The target was a KaiC-like domain-containing protein from Archaeoglobus: MTHVLINGPPGTGKCKILEDVSKEFDNVVWVTTLSSAYFVRKRIGREDVWIIDTYTWGKKNSEDSRDIIVSNPLNLNEVSLAINKVLDGLDGSYLLIMNSISGLLIYHTYQRILHFLRALLVRVEKEKSNSIFTLVKDAHEKSVEVSISMFFPNIVETKEDGKVRIIKSSVPLDKSDFDSNEAKEIIKRMLKESL

The starting design was an 86-residue minibinder: MSEEEEIEAKAEEIKKRLAEARKEKDKKKVQKMLDDISDAINKHFDEFDEDIEEELWITWKQIKDLHLSKKELKKFVKKVAKKLAN

Modelled complex:
């Protein structure tokens, strides 16, 4: 089990990495904070994913029984409850995706988000499972980015030129800069070797 | 104009409004501008893809954080969140 943070500016391929890596897992739980469950389903192209939608609030009814619409994401307990309900029902290991922590930081203090993240990551670890979280680079105070980064044994930075820098890795690497396809394979290795 | 070109034009218009809000020094004007901009982003919430939504909302957040006090931020975020819920 391991955790991966993907940190990068908008439009640098963070979402595409998530889509491609998620295909390696049977049980995928996807928390979306800046897009609706409808758009996430259209983009990932697989039906067997649980989606927790903290973006729609109540403006649309769910179109899929595996879409969990959080009606009040200002209450992080409601977000946690939705995530925990899905995880409680899964058999075996899973991949938990959160795209993006930055979406929650629109509404929540940094201290509340750190507490929420710690509890969630501890659960994923206890259940011998994996997670990938995204963050928008340079969108937040540096102290906020550093504090979030400290929770992750793997940190991947996407860049506007399409290159990827691996800042921190649980697997041995002989360089730090990669193209997108190389980076996806390294992330898959991080997740698989961690068991 | 193609559908994709129309969506990009809508997003570009909102980016221009965000740029003007970033320059504005009057706190009341900034709050009004940000309120109106959040309405515009929300109106197109199922037309914009994730990269566009991410850019617009994060820029909105940065301007909000730059111009408003902690007390004003709590009140303003609550107001915007109620609108998003409806």
């Amino acid at each position: 089990m391991t955790h991966v943070l993907i940190n990068g500016p908008p439009g640098t391929g963070k979402c595409k990495i998530l889509e491609d890596v998620s295909k390696e897992f049977d049980n995928v739980v996807w928390v979306t904070t800046l897009s609706s469950a409808y758009f996430v389903r259209k983009r990932i192209g697989r039906e067997d994913v649980w989606i927790i939608d903290t973006y729609t609030w109540g403006k649309k009814n769910s179109e899929d029984s595996r879409d969990i619409i959080v009606s009040n994401p200002l209450n992080l307990n409601e977000v946690s409850l939705a995530i925990n309900k899905v995880l409680d029902g899964l058999d075996g290991s899973y991949l938990l995706i959160m795209n993006s922590i930055s979406g929650l930081l629109i509404y929540h203090t940094y201290q509340r988000i750190l507490h929420f993240l710690r509890a969630l990551l501890v659960r994923v670890e206890k259940e011998k499972s994996n997670s990938i979280f995204t963050l928008v680079k340079d969108a937040h105070e540096k102290s906020v980015e550093v504090s979030i980064s400290m929770f992750f044994p793997n940190i991947v930075e996407t860049k506007e030129d399409g290159k990827v820098r691996i800042i921190k890795s649980s697997v041995p690497l002989d360089k730090s800069d990669f193209d997108s396809n190389e980076a996806k394979e390294i992330i898959k290795r991080m997740l698989k070797e961690s068991l | 104009m193609s559908e994709e070109e129309e969506i990009e034009a809508k997003a570009e218009e909102i980016k221009k409004r965000l740029a003007e809000a970033r320059k504005e020094k009057d706190k009341k004007k900034v709050q009004k501008m940000l309120d109106d901009i959040s309405d515009a982003i929300n109106k197109h919430f199922d037309e914009f893809d994730e990269d566009i939504e991410e850019e617009l909302w994060i820029t909105w957040k940065q301007i909000k954080d730059l111009h408003l006090s902690k007390k004003e931020l709590k009140k303003f975020v609550k107001k915007v969140a109620k609108k998003l819920a409806n």

Let's begin with the site. The binder's third helix lay across target Pro10, Leu34, Ile106 and Val136, pairing its glutamates with target Lys14 and Arg43. Helix 2 met the target loop running from Tyr55 to Lys60, while helix 4 rested against target Trp57, Leu74 and Tyr107. All the structures and binding effects here were computed, not measured.

## Variant 1

Phe45Gln/Glu53Met replaced a helix 2 ring lying against target Tyr55, Lys59 and Lys60, and a helix 3 glutamate hydrogen-bonded to that tyrosine. The pair seemed to help predicted binding and became the running best. Both new side chains rested on target Tyr55. Methionine may have suited the aromatic surface, but neither substitution was tested alone.

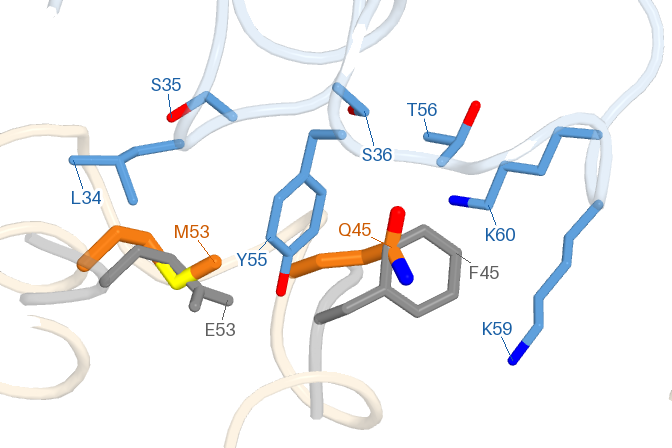
Phe45Gln/Glu53Met, with old side chains gray, new ones orange, and target residues, including Tyr55, Lys59 and Lys60, blue. Each close-up shows one of several predicted models, with close polar atoms joined by dashes; some don't hold up in repeat predictions, and the text doesn't count them.

## Variant 2

Gln45Pro changed the glutamine now sitting on target Tyr55. This was predicted to leave the binder less able to bind, so glutamine stayed. Proline only grazed target Ser36 and Tyr55 and, lacking a backbone amide hydrogen, may have disturbed helix 2.

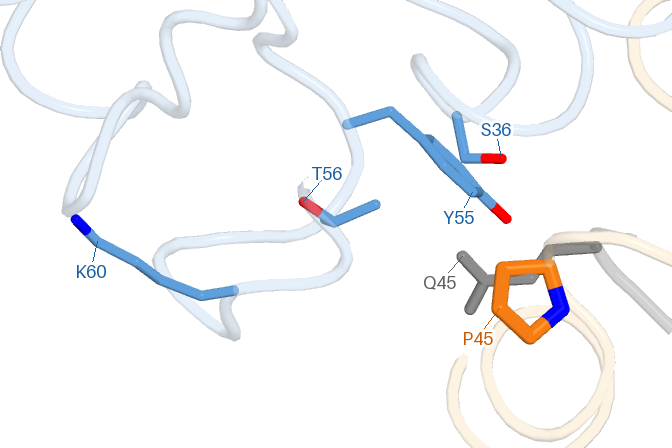
Gln45Pro beside target Ser36, Tyr55, Thr56 and Lys60.

## Variant 3

Lys64Val replaced a helix 3 lysine that just brushed target Ile106. In the model, it made the binder stickier toward the target, and it was carried forward. Valine had no lasting target contact, though binder Ala81 gained target Tyr107 and binder Lys61 lost target Leu105. The benefit may have been indirect.

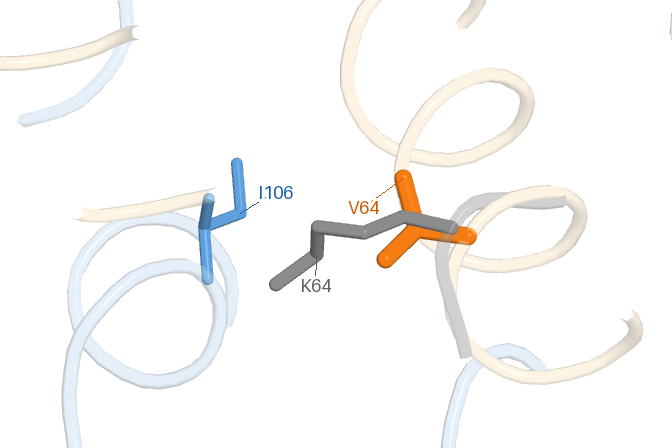
Lys64Val with target Ile106.

## Variant 4

Glu47His/Ile58Asn altered a helix 2 glutamate skimming target Phe39 and a helix 3 isoleucine nestled against target Ser102, Val136 and Ala139. Predicted affinity fell sharply relative to the running best, and the pair was dropped. Histidine kept the glancing contact, while asparagine lost target Ser102. A polar amide in a largely nonpolar patch was the likelier cost, though the two changes were not separated.

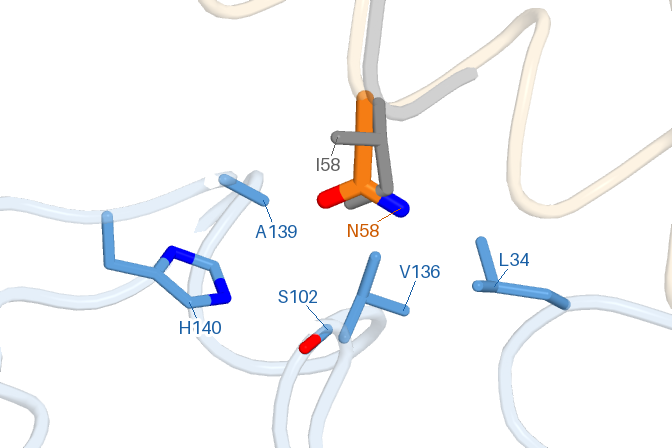
Ile58Asn among target Leu34, Ser102, Val136, Ala139 and His140.

## Variant 5

Leu73Ala shortened a helix 4 residue with no regular hold on the target. It appeared to help computed binding and joined the running best, alongside Gln45, Met53 and Val64. Alanine made no lasting contact either, so the contacts did not explain the gain.

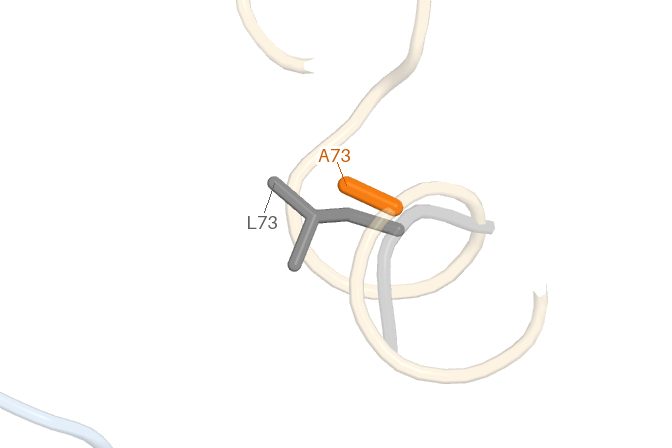
Leu73Ala, with no target residue near enough to draw.

## Variant 6

Glu50Ser/Glu55Val removed two acids from helix 3. Binder Glu50 had touched target Cys15 and Val40, salt-bridged to Arg43 and hydrogen-bonded to Asn99; binder Glu55 lay on target Pro10. The result was predicted to be far less able to bind and was set aside. Valine still met target Pro10, but serine made only faint contacts. Lost reach at position 50 was a plausible cause, although valine, a poor helix former, may have contributed.

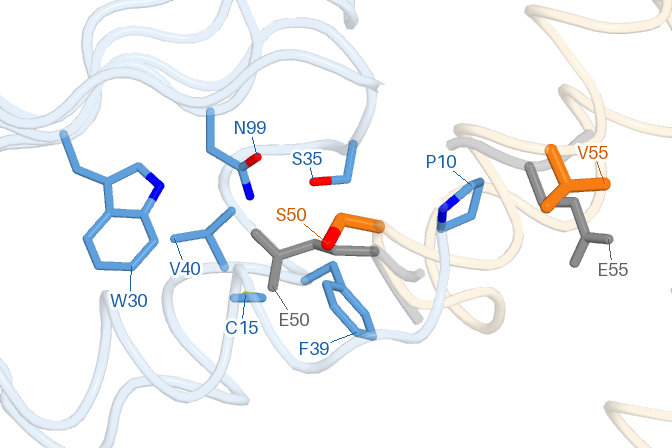
Glu50Ser/Glu55Val with target residues including Pro10, Cys15, Val40 and Asn99.

## Variant 7

Asp51Pro changed a helix 3 aspartate resting on target Gly11. It rendered the modelled binder less sticky and was not kept. Proline preserved that contact, but binder Asn42 lost its hydrogen bond to target Tyr55, and binder Glu50 left target Val40. Proline may have strained the backbone.

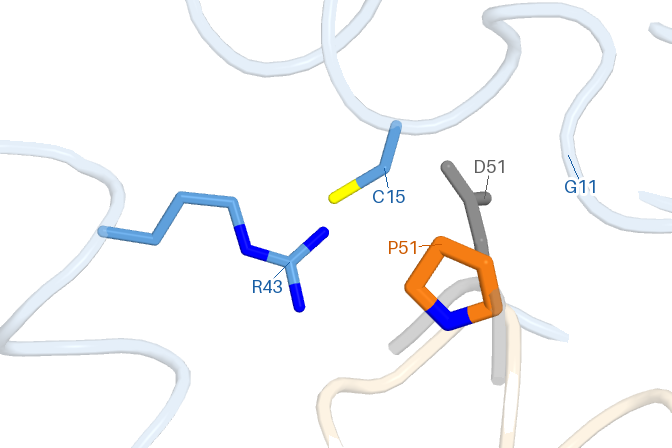
Asp51Pro near target Gly11, Cys15 and Arg43.

## Variant 8

Glu55Asp shortened the acid lying against target Pro10. Predicted affinity stayed about level, and the running best stood. Aspartate reached the same proline, suggesting that this contact did not need the extra length.

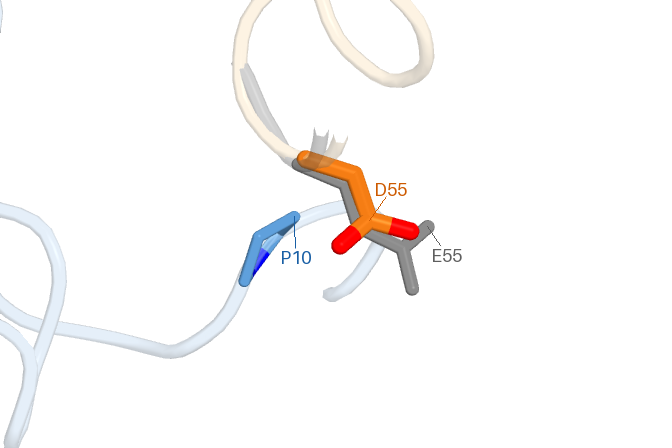
Glu55Asp beside target Pro10.

## Variant 9

Asp46Leu/Glu54Asp involved two salt bridges. Binder Asp46, in helix 2, paired with target Lys60 and touched Tyr38; binder Glu54, in helix 3, paired with target Lys14 amid Pro10, Leu34 and Val136. The combination seemed to hurt predicted binding badly and was discarded. Both residues kept their packing partners, but both bridges vanished, presumably because leucine had no charge and aspartate too little reach. Either loss could have dominated.

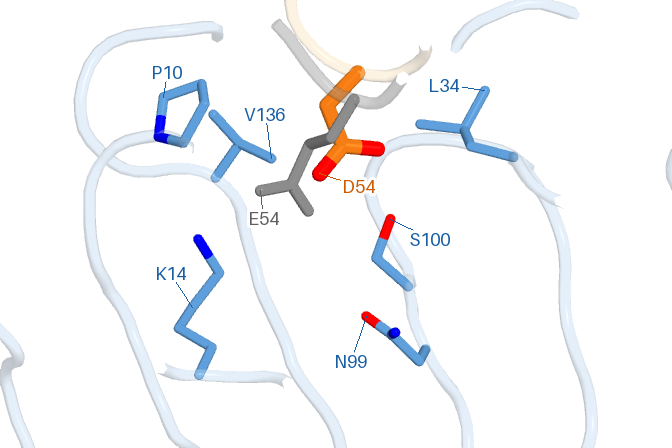
Glu54Asp with target residues including Pro10, Lys14, Leu34 and Val136.

## Variant 10

Gln45Leu/Val77Phe replaced the glutamine on target Tyr55 and a helix 4 valine fitted against target Ile106 and Tyr107. The binder was predicted to be much less able to bind, so neither was retained. Leucine spread onto target Ser36, Thr56 and Lys60, while phenylalanine lost target Tyr107 and scarcely met Ile106. The ring may have been too bulky, or leucine ill suited to its polar neighbors.

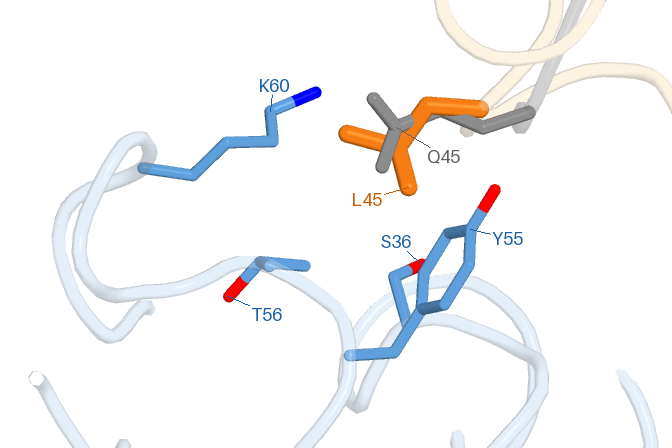
Gln45Leu among target Ser36, Tyr55, Thr56 and Lys60.

## Variant 11

Glu50Arg/Lys82Arg reversed the charge facing target Arg43 and swapped a helix 4 lysine on target Leu74. The modelled binder came out about as sticky as before, and the running best was unchanged. Binder Arg82 stayed on target Leu74. Binder Arg50 gave up the salt bridge but hydrogen-bonded to target Asn99, Ser100 and the Thr33 backbone, perhaps compensating in a way the short serine could not.

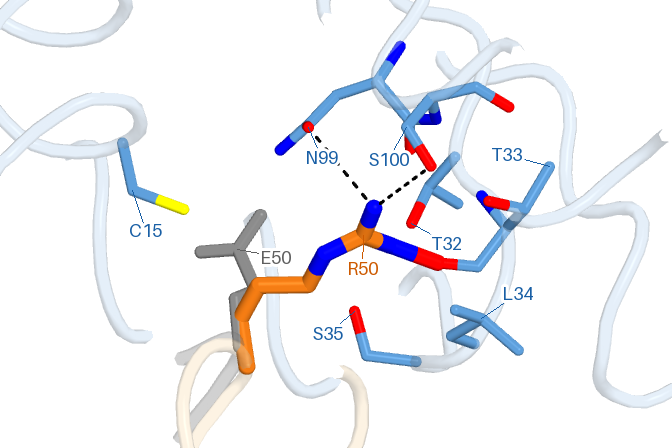
Glu50Arg with target residues including Cys15, Thr33, Asn99 and Ser100.

## Variant 12

Trp57Ser removed the binder's own helix 3 tryptophan, which leaned on target Leu34 and Tyr55 and hydrogen-bonded to the latter. Computed affinity held roughly level, and tryptophan stayed. Serine hardly reached target Leu34 and Ile106. The contacts did not explain why losing so large a ring was tolerated.

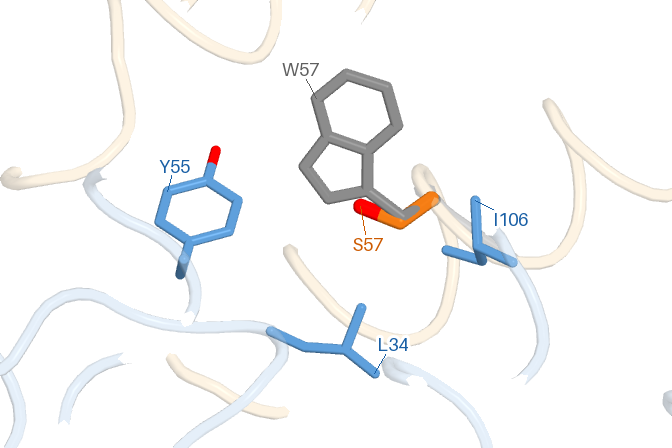
Binder Trp57Ser near target Leu34, Tyr55 and Ile106.

## Variant 13

Lys78Arg exchanged another helix 4 lysine lying on target Leu74. It looked neutral for predicted binding and was not adopted. Arginine kept the contact, probably because either long, positive side chain could lie along the leucine.

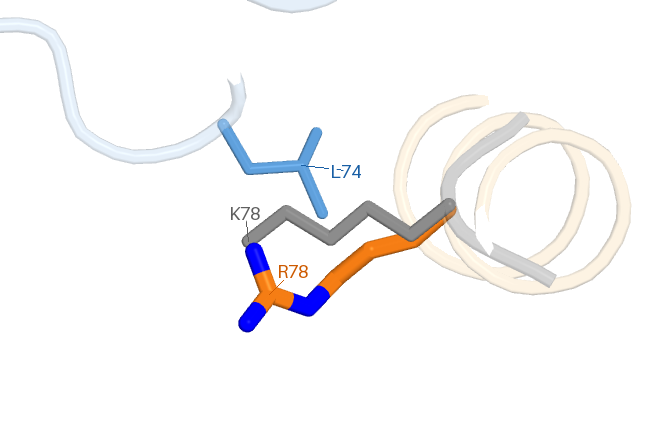
Lys78Arg beside target Leu74.

## Variant 14

Asn42Thr/Ala81Met changed the helix 2 asparagine hydrogen-bonded to target Tyr55 and a helix 4 alanine against target Trp57 and Tyr107. The binder was predicted to be about as able to bind, and the running best remained. Methionine kept both aromatic partners, while threonine merely brushed target Lys59. Binder Gln45 gained a hydrogen bond to target Tyr55 and binder Asp46 lost its salt bridge, so gains and losses may have cancelled.

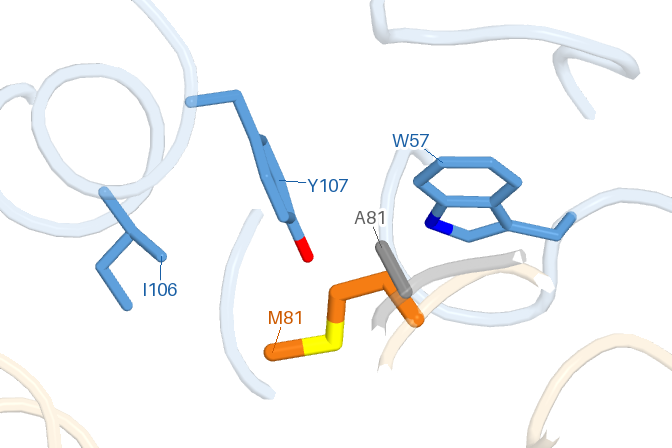
Ala81Met with target Trp57, Ile106 and Tyr107.

## Variant 15

Gln45Phe/Gln62Tyr restored the original ring beside target Tyr55 and replaced a helix 3 glutamine grazing target Asp138 and Ala139. It made the binder less sticky in the model and was dropped. Phenylalanine covered target Ser36, Tyr55, Thr56 and Lys59, while tyrosine found no stable partner. As with leucine, a hydrophobic residue at 45 may have fitted poorly, but a second substitution again clouded the cause.

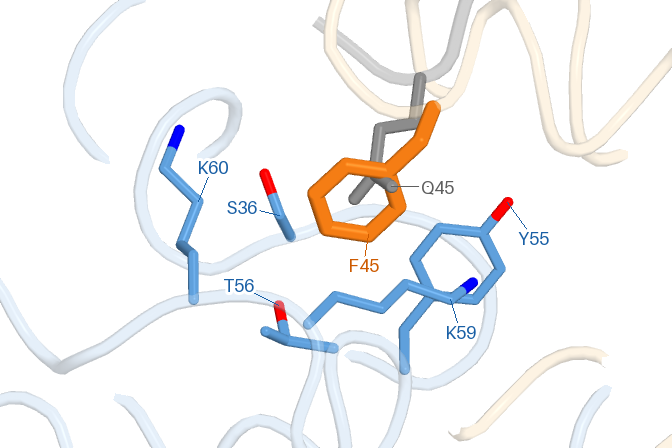
Gln45Phe among target Ser36, Tyr55, Thr56, Lys59 and Lys60.

## Variant 16

Leu84Ser/Asn86Gln altered a helix 4 leucine whose backbone hydrogen-bonded to target Lys59, and the terminal asparagine that skimmed the same lysine. Predicted affinity was essentially level, and neither was carried forward. Both contacts survived, as one might expect when the bond came from the backbone.

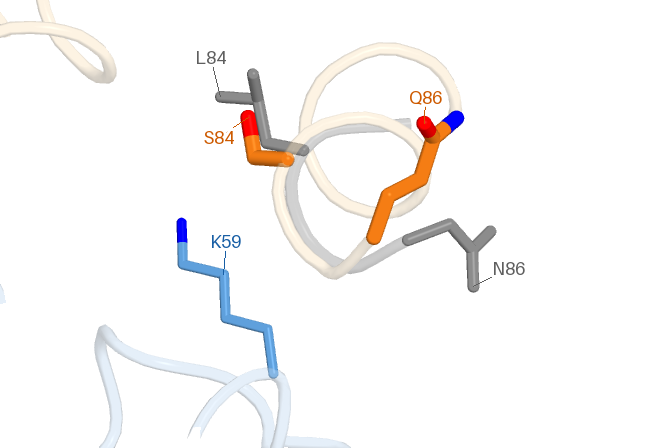
Leu84Ser/Asn86Gln near target Lys59.

## Variant 17

Glu47Gln neutralized the helix 2 glutamate at the edge of target Phe39. It seemed to make little difference to predicted binding, so glutamate stayed. Glutamine touched just as lightly, suggesting that this charge mattered little and pointing further toward Ile58Asn in variant 4.

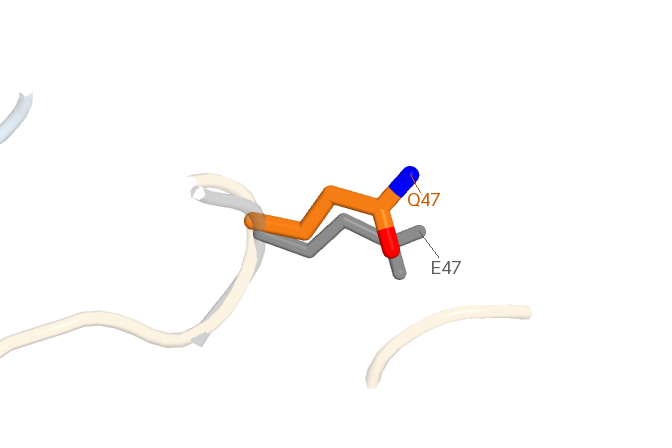
Glu47Gln, with no target residue within drawing distance.

## Variant 18

Asn86His changed the terminal residue that brushed target Lys59. It was predicted to leave the binder about equally able to bind and was not kept. Histidine had no persistent contact, and binder Glu50 lost its hydrogen bond to target Asn99, apparently at little cost.

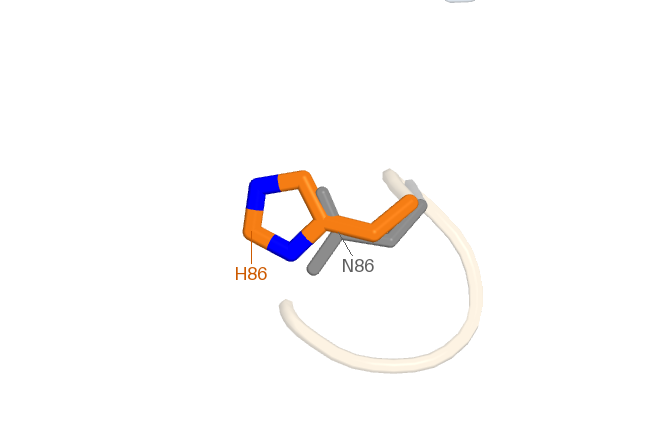
Asn86His, with no target residue close enough to show.

## The overall best and its lessons

Variant 5, carrying Phe45Gln/Glu53Met/Lys64Val/Leu73Ala, was the overall best, with a confidently modelled interface and far better predicted binding than the start: MSEEEEIEAKAEEIKKRLAEARKEKDKKKVQKMLDDISDAINKHQDEFDEDIMEELWITWKQIVDLHLSKKEAKKFVKKVAKKLAN

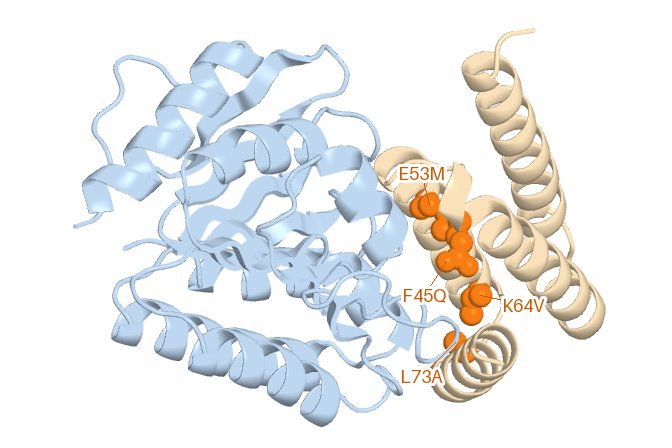
The final complex, with the target pale blue, the binder pale orange and side chains differing from the start as orange spheres.

So what did this target want? The predictions favored an interface centered on binder helix 3: hydrophobic Ile58 against target Val136 and Ala139, Glu54 long enough to reach target Lys14, and a long, hydrogen-bonding residue of either charge at 50. On the flanks, they favored binder Asp46 opposite target Lys60, binder Gln45 and Met53 on target Tyr55, and compact binder Val77 against target Ile106 and Tyr107. These preferences were largely inferred from paired substitutions, whereas binder Val64 and Ala73 each helped alone, without steady target contact.

The predictions tolerated the substitutions tried at binder positions 42, 57, 78, 81, 82, 84 and 86. They disfavored proline at 45 or 51 and, less certainly, hydrophobic residues at 45, a polar residue at 58, an aromatic ring at 77, loss of the acid at 46, and shortening at 50 or 54.